Engineer: A phenylalanine stands out from a helix lined with arginines on our target, a GntR family transcriptional regulator from Acidobacteriaceae. The target sequence is: MTHSLNKRKETVAIDCTMDRESFVPLYLQIKSWLLSKIEAGQLSQGDVIPSETQFTSALRVSRGTVRQALFELRLEGYLVRKKGLGTFIGLSDSNMLRDSRC

The starting minibinder, 73 residues long, is: HKKKKLSKKELAKVIKKAIKLYLKALRAGKKGDEDKQSYYFDKLMDVVDENELDEEEMKIFRIALKIYKALNQ

Structure prediction before any mutation:
């Protein structure tokens, strides 16, 4: 049992809405949302982010769109993937990793 | 026995394949073909996962990807 019950869900709720009329591709909208959560302090170093399935279910986007967003954030140094455990906020010197803007 | 470690030649083939998939995804995106873009990113992630690239191998991939991207602009 357990009295504690709430599912201690360790990550933020996916509360964004995709703007399908925008010129901004969906994967960039997902990237921007995650970065905004980091900037706002709602996701901090070591926190787990929502899973790919949680993103696809909540936003109704393809798995590839989610994978593109998360993969690019990994390349930019914001996320670290740990096999079998999920994807986490890395925050290791993201300023040093922003030298490429394109 | 330890996991199947990729030889240098095998790692180079895997990284080259991954880079080509990434570039195909970028080109599909420039043409507005989101379905192909997503498909190529799925294939890219499958290649990474199937070969069980460790942290050092992923770092090599990241560096190689930056180089290929710069040369193919």

Analyst: That is the target's Phe71, flanked by Arg67, Gln68, Arg74 and Leu75, with Arg81 on a nearby strand. All structures and binding outcomes here are computational estimates, and none has been measured.

Engineer: A candidate changes the binder with Tyr22Arg, Ser38Asn and Met45Phe. Tyr22 in helix 1 and Met45 in helix 2 lean on target Phe71, while Ser38 grazes Gly64. Which way does affinity move?

Analyst: Upward, by prediction, making this the baseline. Arg22 and Asn38 hold no steady contact, but Phe45 spreads across the target's Arg67, Gln68 and Phe71. The binder shifts, and its Asp49 and Glu52 gain salt bridges to Arg67 and Lys83. The broad ring may help, though no mutation can claim the credit.

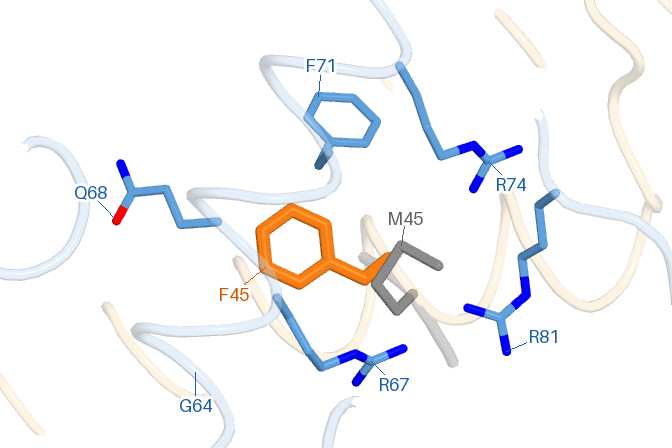
Met45Phe near target Arg67, Gln68 and Phe71, with the old side chain gray, the new one orange and target residues blue. The close-ups each come from a single predicted structure, whose polar contacts are dashed; a bond that most other predictions lack is treated as absent in the text.

Engineer: In helix 2, Asp42 pairs with target Arg67 and Val48 touches Phe71. Does an Asp42Glu, Val48Leu variant lose affinity?

Analyst: Yes, predicted affinity falls. Both contacts survive, but binder Glu52 loses its salt bridge to Lys83. Perhaps the longer side chains disturb the fit.

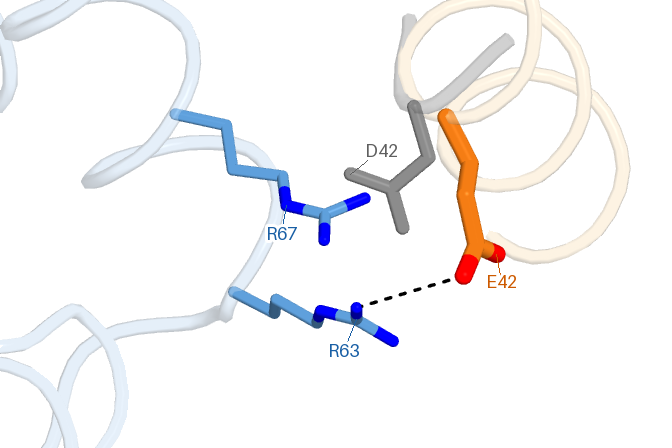
Asp42Glu near target Arg63 and Arg67, with the old binder laid onto the new pose.

Engineer: Asp49 in helix 2 bridges to the target's Arg67, Arg74 and Arg81. Suppose Asp49Asn were introduced?

Analyst: Binding would probably weaken sharply, and no reliable arrangement emerges. Asparagine has nearly the same shape without the charge, so this arginine cluster appears to need an acid.

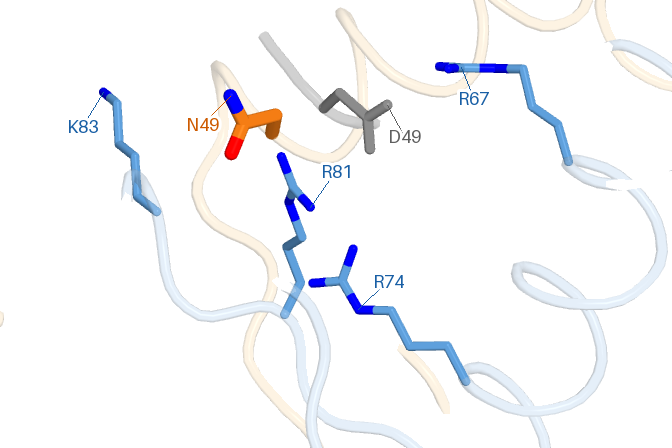
Asp49Asn with target Arg67, Arg74, Arg81 and Lys83.

Engineer: Asp46 pairs with target Arg67, the binder's loop residue Glu52 with Lys83, and Met58 in helix 3 covers Phe71, Arg74 and Leu75. Do Asp46Glu, Glu52Ala and Met58Asn favour binding or disfavour it?

Analyst: They strongly disfavour it in the prediction, leaving the placement uncertain. Removing a salt bridge or putting a polar amide against a greasy patch could each be costly.

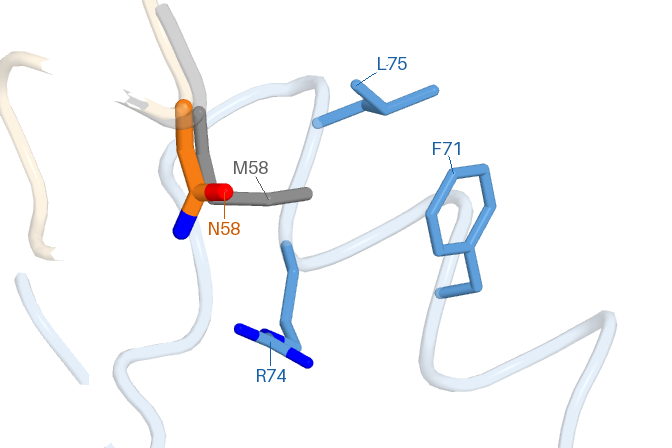
Met58Asn near target Phe71, Arg74 and Leu75, with the variant laid onto the earlier pose.

Engineer: Are Asp42Tyr, Met58Leu and Arg62Tyr likely to make it stickier? Besides the Asp42 and Met58 contacts, Arg62 in helix 3 hydrogen-bonds to the backbone of target Leu75 and Glu76.

Analyst: No, it is expected to be far less sticky, with no trustworthy pose. Bulky neutral rings replace charges on both sides of the site, a plausible cause, though Met58Leu may contribute.

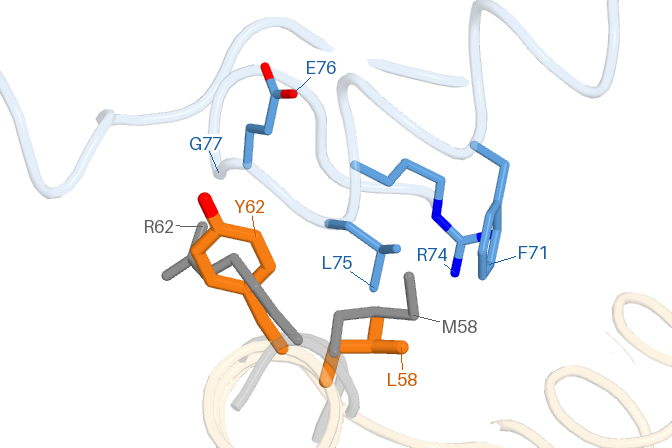
Arg62Tyr and Met58Leu near target Phe71, Leu75 and Glu76.

Engineer: Phe45 covers target Arg67, Gln68 and Phe71, and binder Glu52 still holds Lys83. Where do Phe45Gln and Glu52Tyr send affinity?

Analyst: Downward in the model, and the docking becomes doubtful. Glutamine gives up the ring's surface without adding a charge, and tyrosine cannot form the salt bridge. Either might matter.

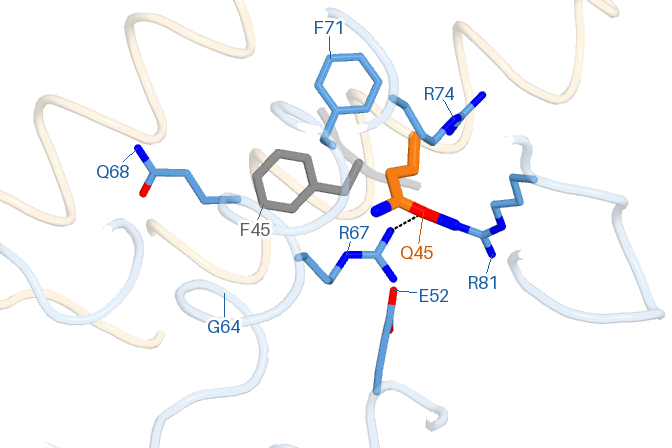
Phe45Gln near target Arg67, Gln68 and Phe71.

Engineer: His1, at the binder's tip, has no steady partner. Does His1Phe lose affinity when paired with Phe45Met, which replaces that same ring?

Analyst: Yes, computed affinity drops. Phe1 stays out of the interface, while Met45 reaches target Arg67 and Phe71 but misses Gln68. Methionine probably fills this space less well.

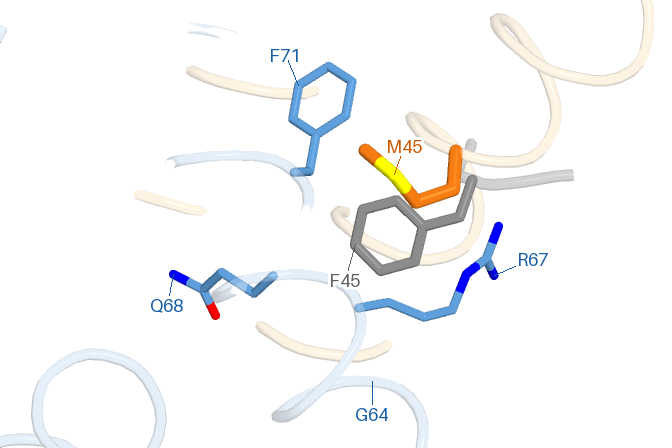
Phe45Met near target Arg67, Gln68 and Phe71.

Engineer: Suppose Phe45Met came with Asp42Lys, which replaces a salt-bridge partner of target Arg67?

Analyst: Binding would probably weaken. Lys42 only brushes Arg67, Met45 again misses Gln68, and binder Phe61 leaves Phe71. Lysine beside arginine should be unfavourable, but the other candidate with Phe45Met also falls, so the charge reversal's share is unclear.

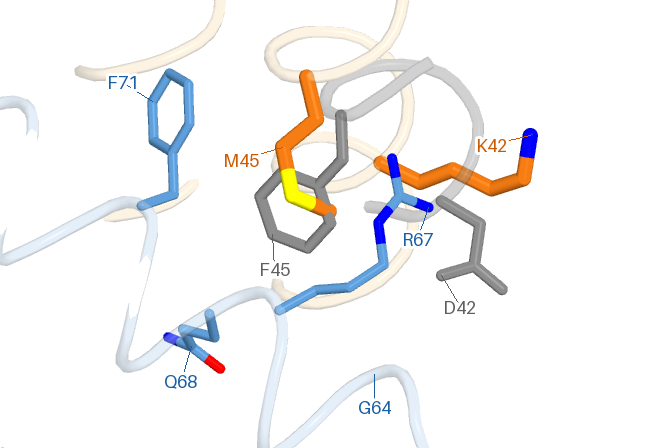
Phe45Met and Asp42Lys near target Arg67, Gln68 and Phe71.

Engineer: Arg22 has no steady contact, and Glu55 in helix 3 rests against target Val80. Do Arg22Tyr and Glu55Gln favour binding?

Analyst: They are predicted to favour it, giving a new baseline. The restored Tyr22 meets target Phe71 and hydrogen-bonds to Glu72, while Gln55 bonds to the backbone of Leu91. The binder shifts, bringing its Leu26 to Gln68 and Asn38 to Arg67, although Asp46 and Asp49 release Arg67. Tyrosine seems suited to neighbouring aromatic and acidic partners, but its effect is not isolated.

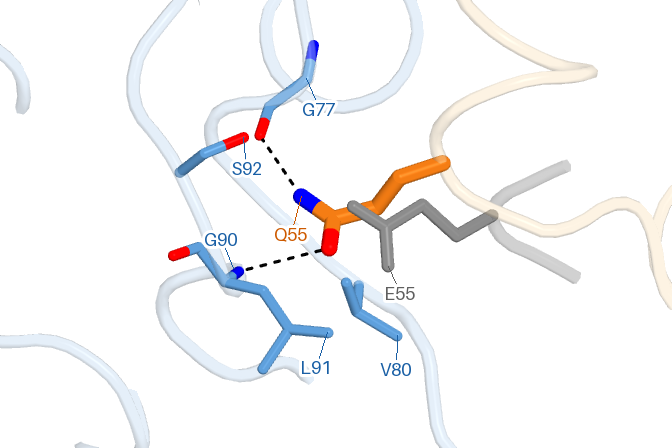
Glu55Gln near target Gly77, Val80 and Leu91.

Engineer: Gly29 in helix 1 makes no lasting contact. Is Gly29Lys likely to make the binder stickier?

Analyst: No, likely less sticky, by prediction. Lys29 reaches the target's Tyr27 and Gln68, and binder Asp42 gains Arg63, but Asn38 loses its hydrogen bond to Arg67. Extra positive charge may suit this basic surface poorly.

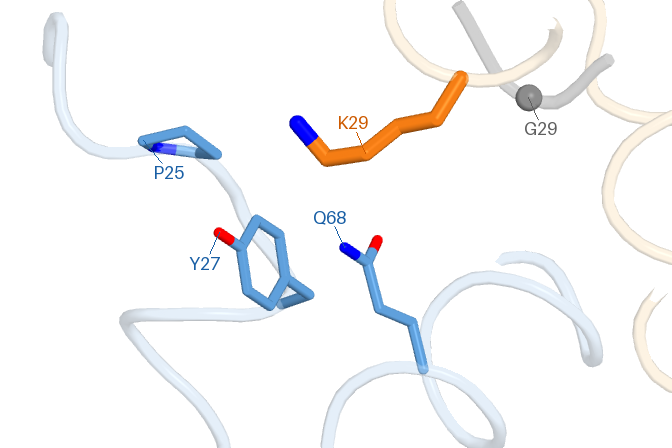
Gly29Lys with target Pro25, Tyr27 and Gln68.

Engineer: Gln37 in helix 2 lies against target Gly64. Which way does Gln37Glu move affinity?

Analyst: Upward in the calculation, and it joins the baseline. Glu37 keeps the same contact, so contacts do not explain the gain. General attraction to the nearby arginines might.

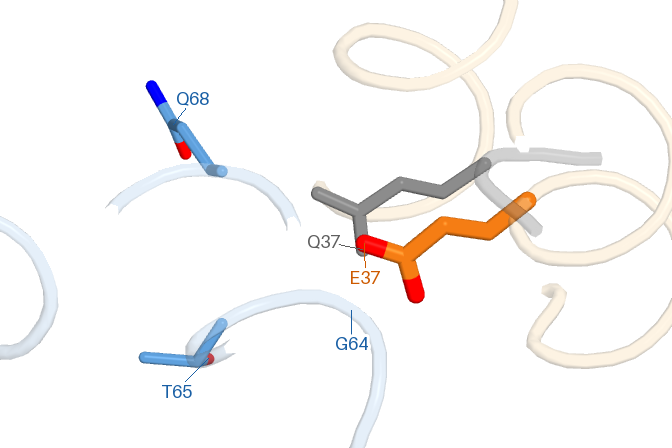
Gln37Glu with target Gly64, Thr65 and Gln68.

Engineer: Lys2, near the binder's tip, has no steady partner, and Phe45 now touches target Arg67 and Phe71. Does a Lys2Pro, Phe45Glu variant lose affinity?

Analyst: No, it gains predicted affinity, and both mutations are kept. Pro2 makes no steady contact. Glu45 forms salt bridges with the target's Arg74 and Arg81, displacing binder Asp49 from Arg74. The earlier candidate with neutral glutamine here fared worse, which points toward charge, although both carry a second mutation.

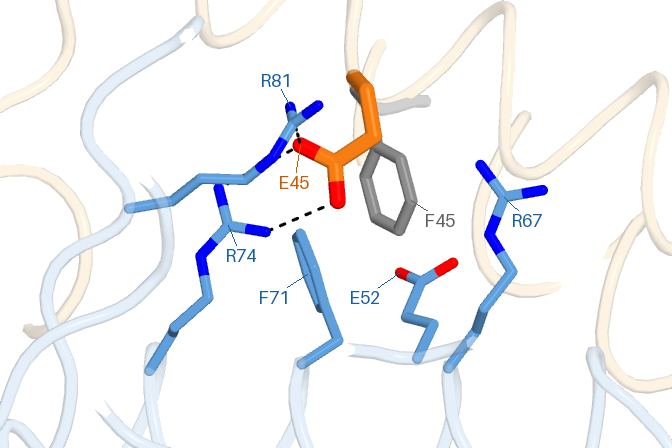
Phe45Glu near target Phe71, Arg74 and Arg81.

Engineer: Tyr22 engages target Phe71 and Glu72, Phe41 in helix 2 lies over Arg67 and Gln68, and Asp42 pairs with Arg67. Suppose we introduce Tyr22Trp, Phe41Tyr and Asp42Ser?

Analyst: Binding would probably weaken greatly. Trp22 adds contact with Leu75 but loses the hydrogen bond to Glu72, Tyr41 keeps its neighbours, and Ser42 offers Arg67 only a hydrogen bond. Binder Glu45 swaps Arg74 for Arg67 and approaches the target's Glu52. Poorer polar pairing may outweigh the added surface.

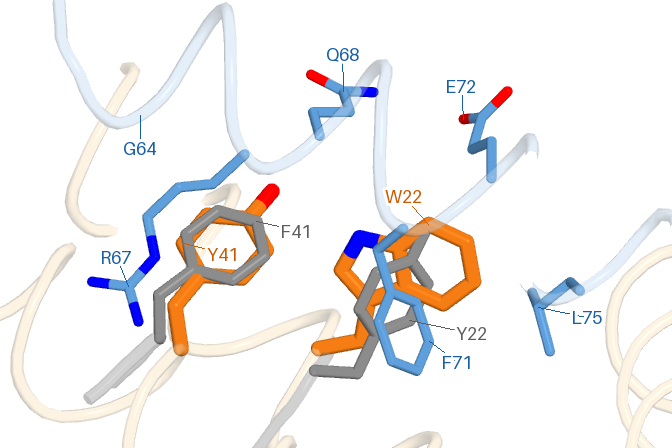
Tyr22Trp and Phe41Tyr near target Arg67, Gln68, Phe71 and Glu72.

Engineer: Leu26 in helix 1 sits against target Gln68, and Lys59 in helix 3 skims Leu75. Do Leu26Tyr and Lys59Phe favour binding or disfavour it?

Analyst: They heavily disfavour it in the model. Tyr26 hardly reaches Gln68, and Phe59 still only skims Leu75. Neither ring seems to find a pocket, but the contacts do not explain so large a drop.

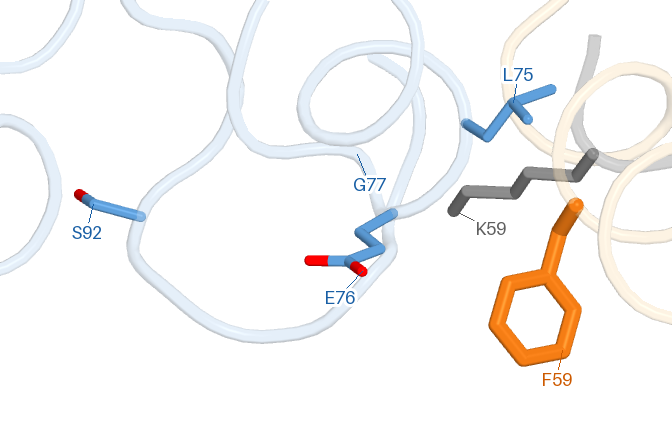
Lys59Phe near target Leu75, Glu76 and Gly77.

Engineer: In helix 2, Glu34 grazes target Ser62 and Leu44 presses against Phe71. Are Glu34Lys and Leu44Ala likely to make it stickier?

Analyst: No, it is predicted to be much less sticky. Lys34 has no steady partner. Ala44 still touches Phe71, but binder Phe61 loses that ring and Glu45 loses Arg74. Thinner packing and a charge reversal could both be responsible.

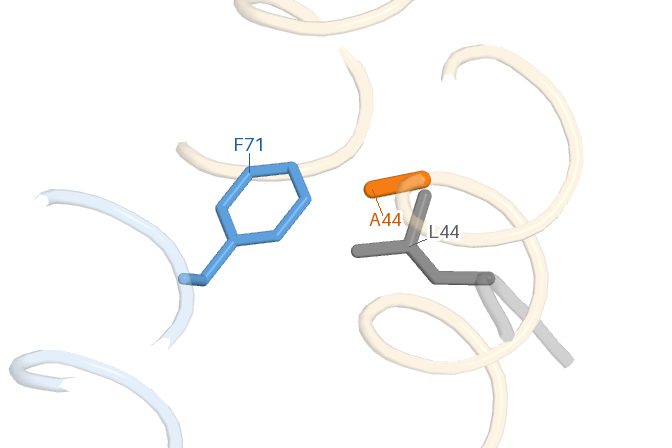
Leu44Ala with target Phe71.

Engineer: Asn38 bonds to target Arg67, Glu45 bridges Arg74 and Arg81, and Val48 touches Phe71. Where do Asn38His, Glu45Val and Val48Ala take affinity?

Analyst: Downward, as modelled. The binder shifts, with His38 meeting Gly64, Val45 meeting Arg67 and Phe71, and Ala48 staying on Phe71, which Tyr22 leaves. The new nonpolar contacts may not repay the lost Glu45 salt bridges.

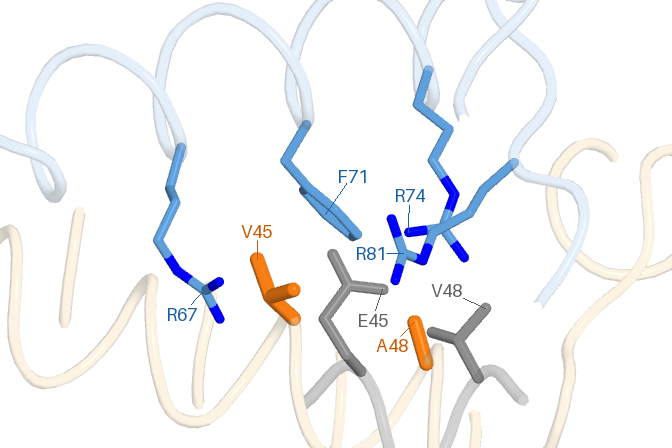
Glu45Val and Val48Ala near target Phe71, Arg74 and Arg81.

Engineer: Arg62 lies along target Leu75 and Glu76. Does Arg62Lys lose affinity alongside Glu45Leu and Val48Ala, which again replace the arginine-pairing acid and the valine on Phe71?

Analyst: Yes, the predicted loss is large, and no dependable pose remains. Losing the acid and trimming the valine may again hurt, while leucine or lysine could account for the steeper fall.

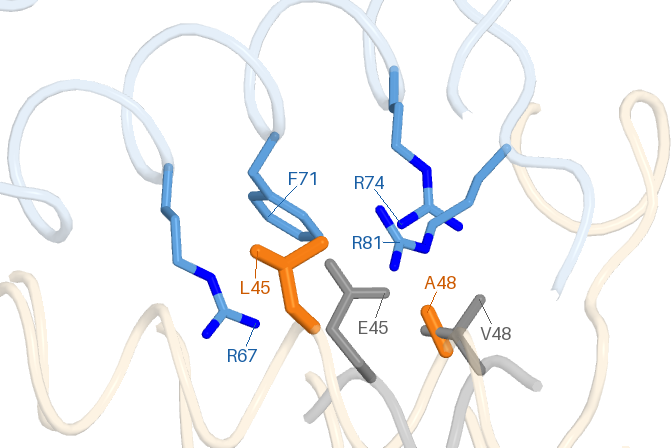
Glu45Leu and Val48Ala near target Arg67, Phe71, Arg74 and Arg81.

Engineer: Which design comes out best overall?

Analyst: The baseline carrying Lys2Pro, Gln37Glu, Ser38Asn, Met45Glu and Glu55Gln relative to the start. It has a confidently modelled interface and far better predicted binding: HPKKKLSKKELAKVIKKAIKLYLKALRAGKKGDEDKENYYFDKLEDVVDENELDQEEMKIFRIALKIYKALNQ

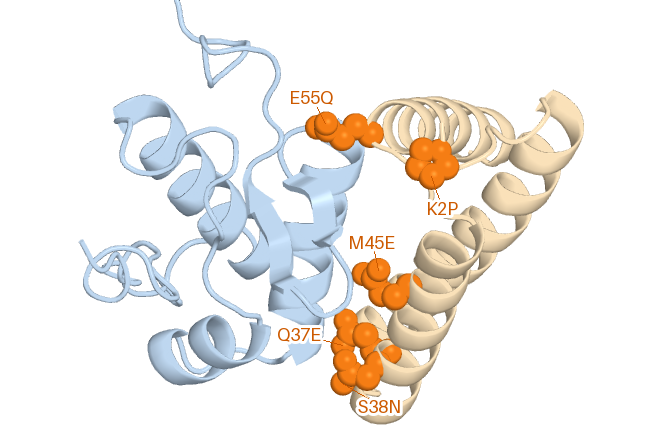
The final complex, with the target pale blue, the binder pale orange and side chains that differ from the start as orange spheres.

Engineer: So what does this target want from a binder?

Analyst: The predictions favour a nonpolar collar around target Phe71, formed by the binder's Tyr22, Leu44, Val48, Met58 and Phe61, with Tyr22 also bonding to Glu72. Beside it they favour acids: Glu45 for the target's Arg74 and Arg81, Asp49 for Arg81, Asp42 for Arg67, and Glu37 near Gly64. The single mutations at binder positions 37 and 49 give the clearest evidence for negative charge.

Around the edges, the binder's Leu26 and Phe41 cover Gln68, Asn38 bonds to Arg67, Arg62 lies along Leu75 and Glu76, and Gln55 bonds to the target backbone, now at Gly77. The predictions argue against neutralising the acids, adding lysines near the arginines, shrinking the collar or adding bulky rings at the rim, though most of that evidence comes from combined mutations.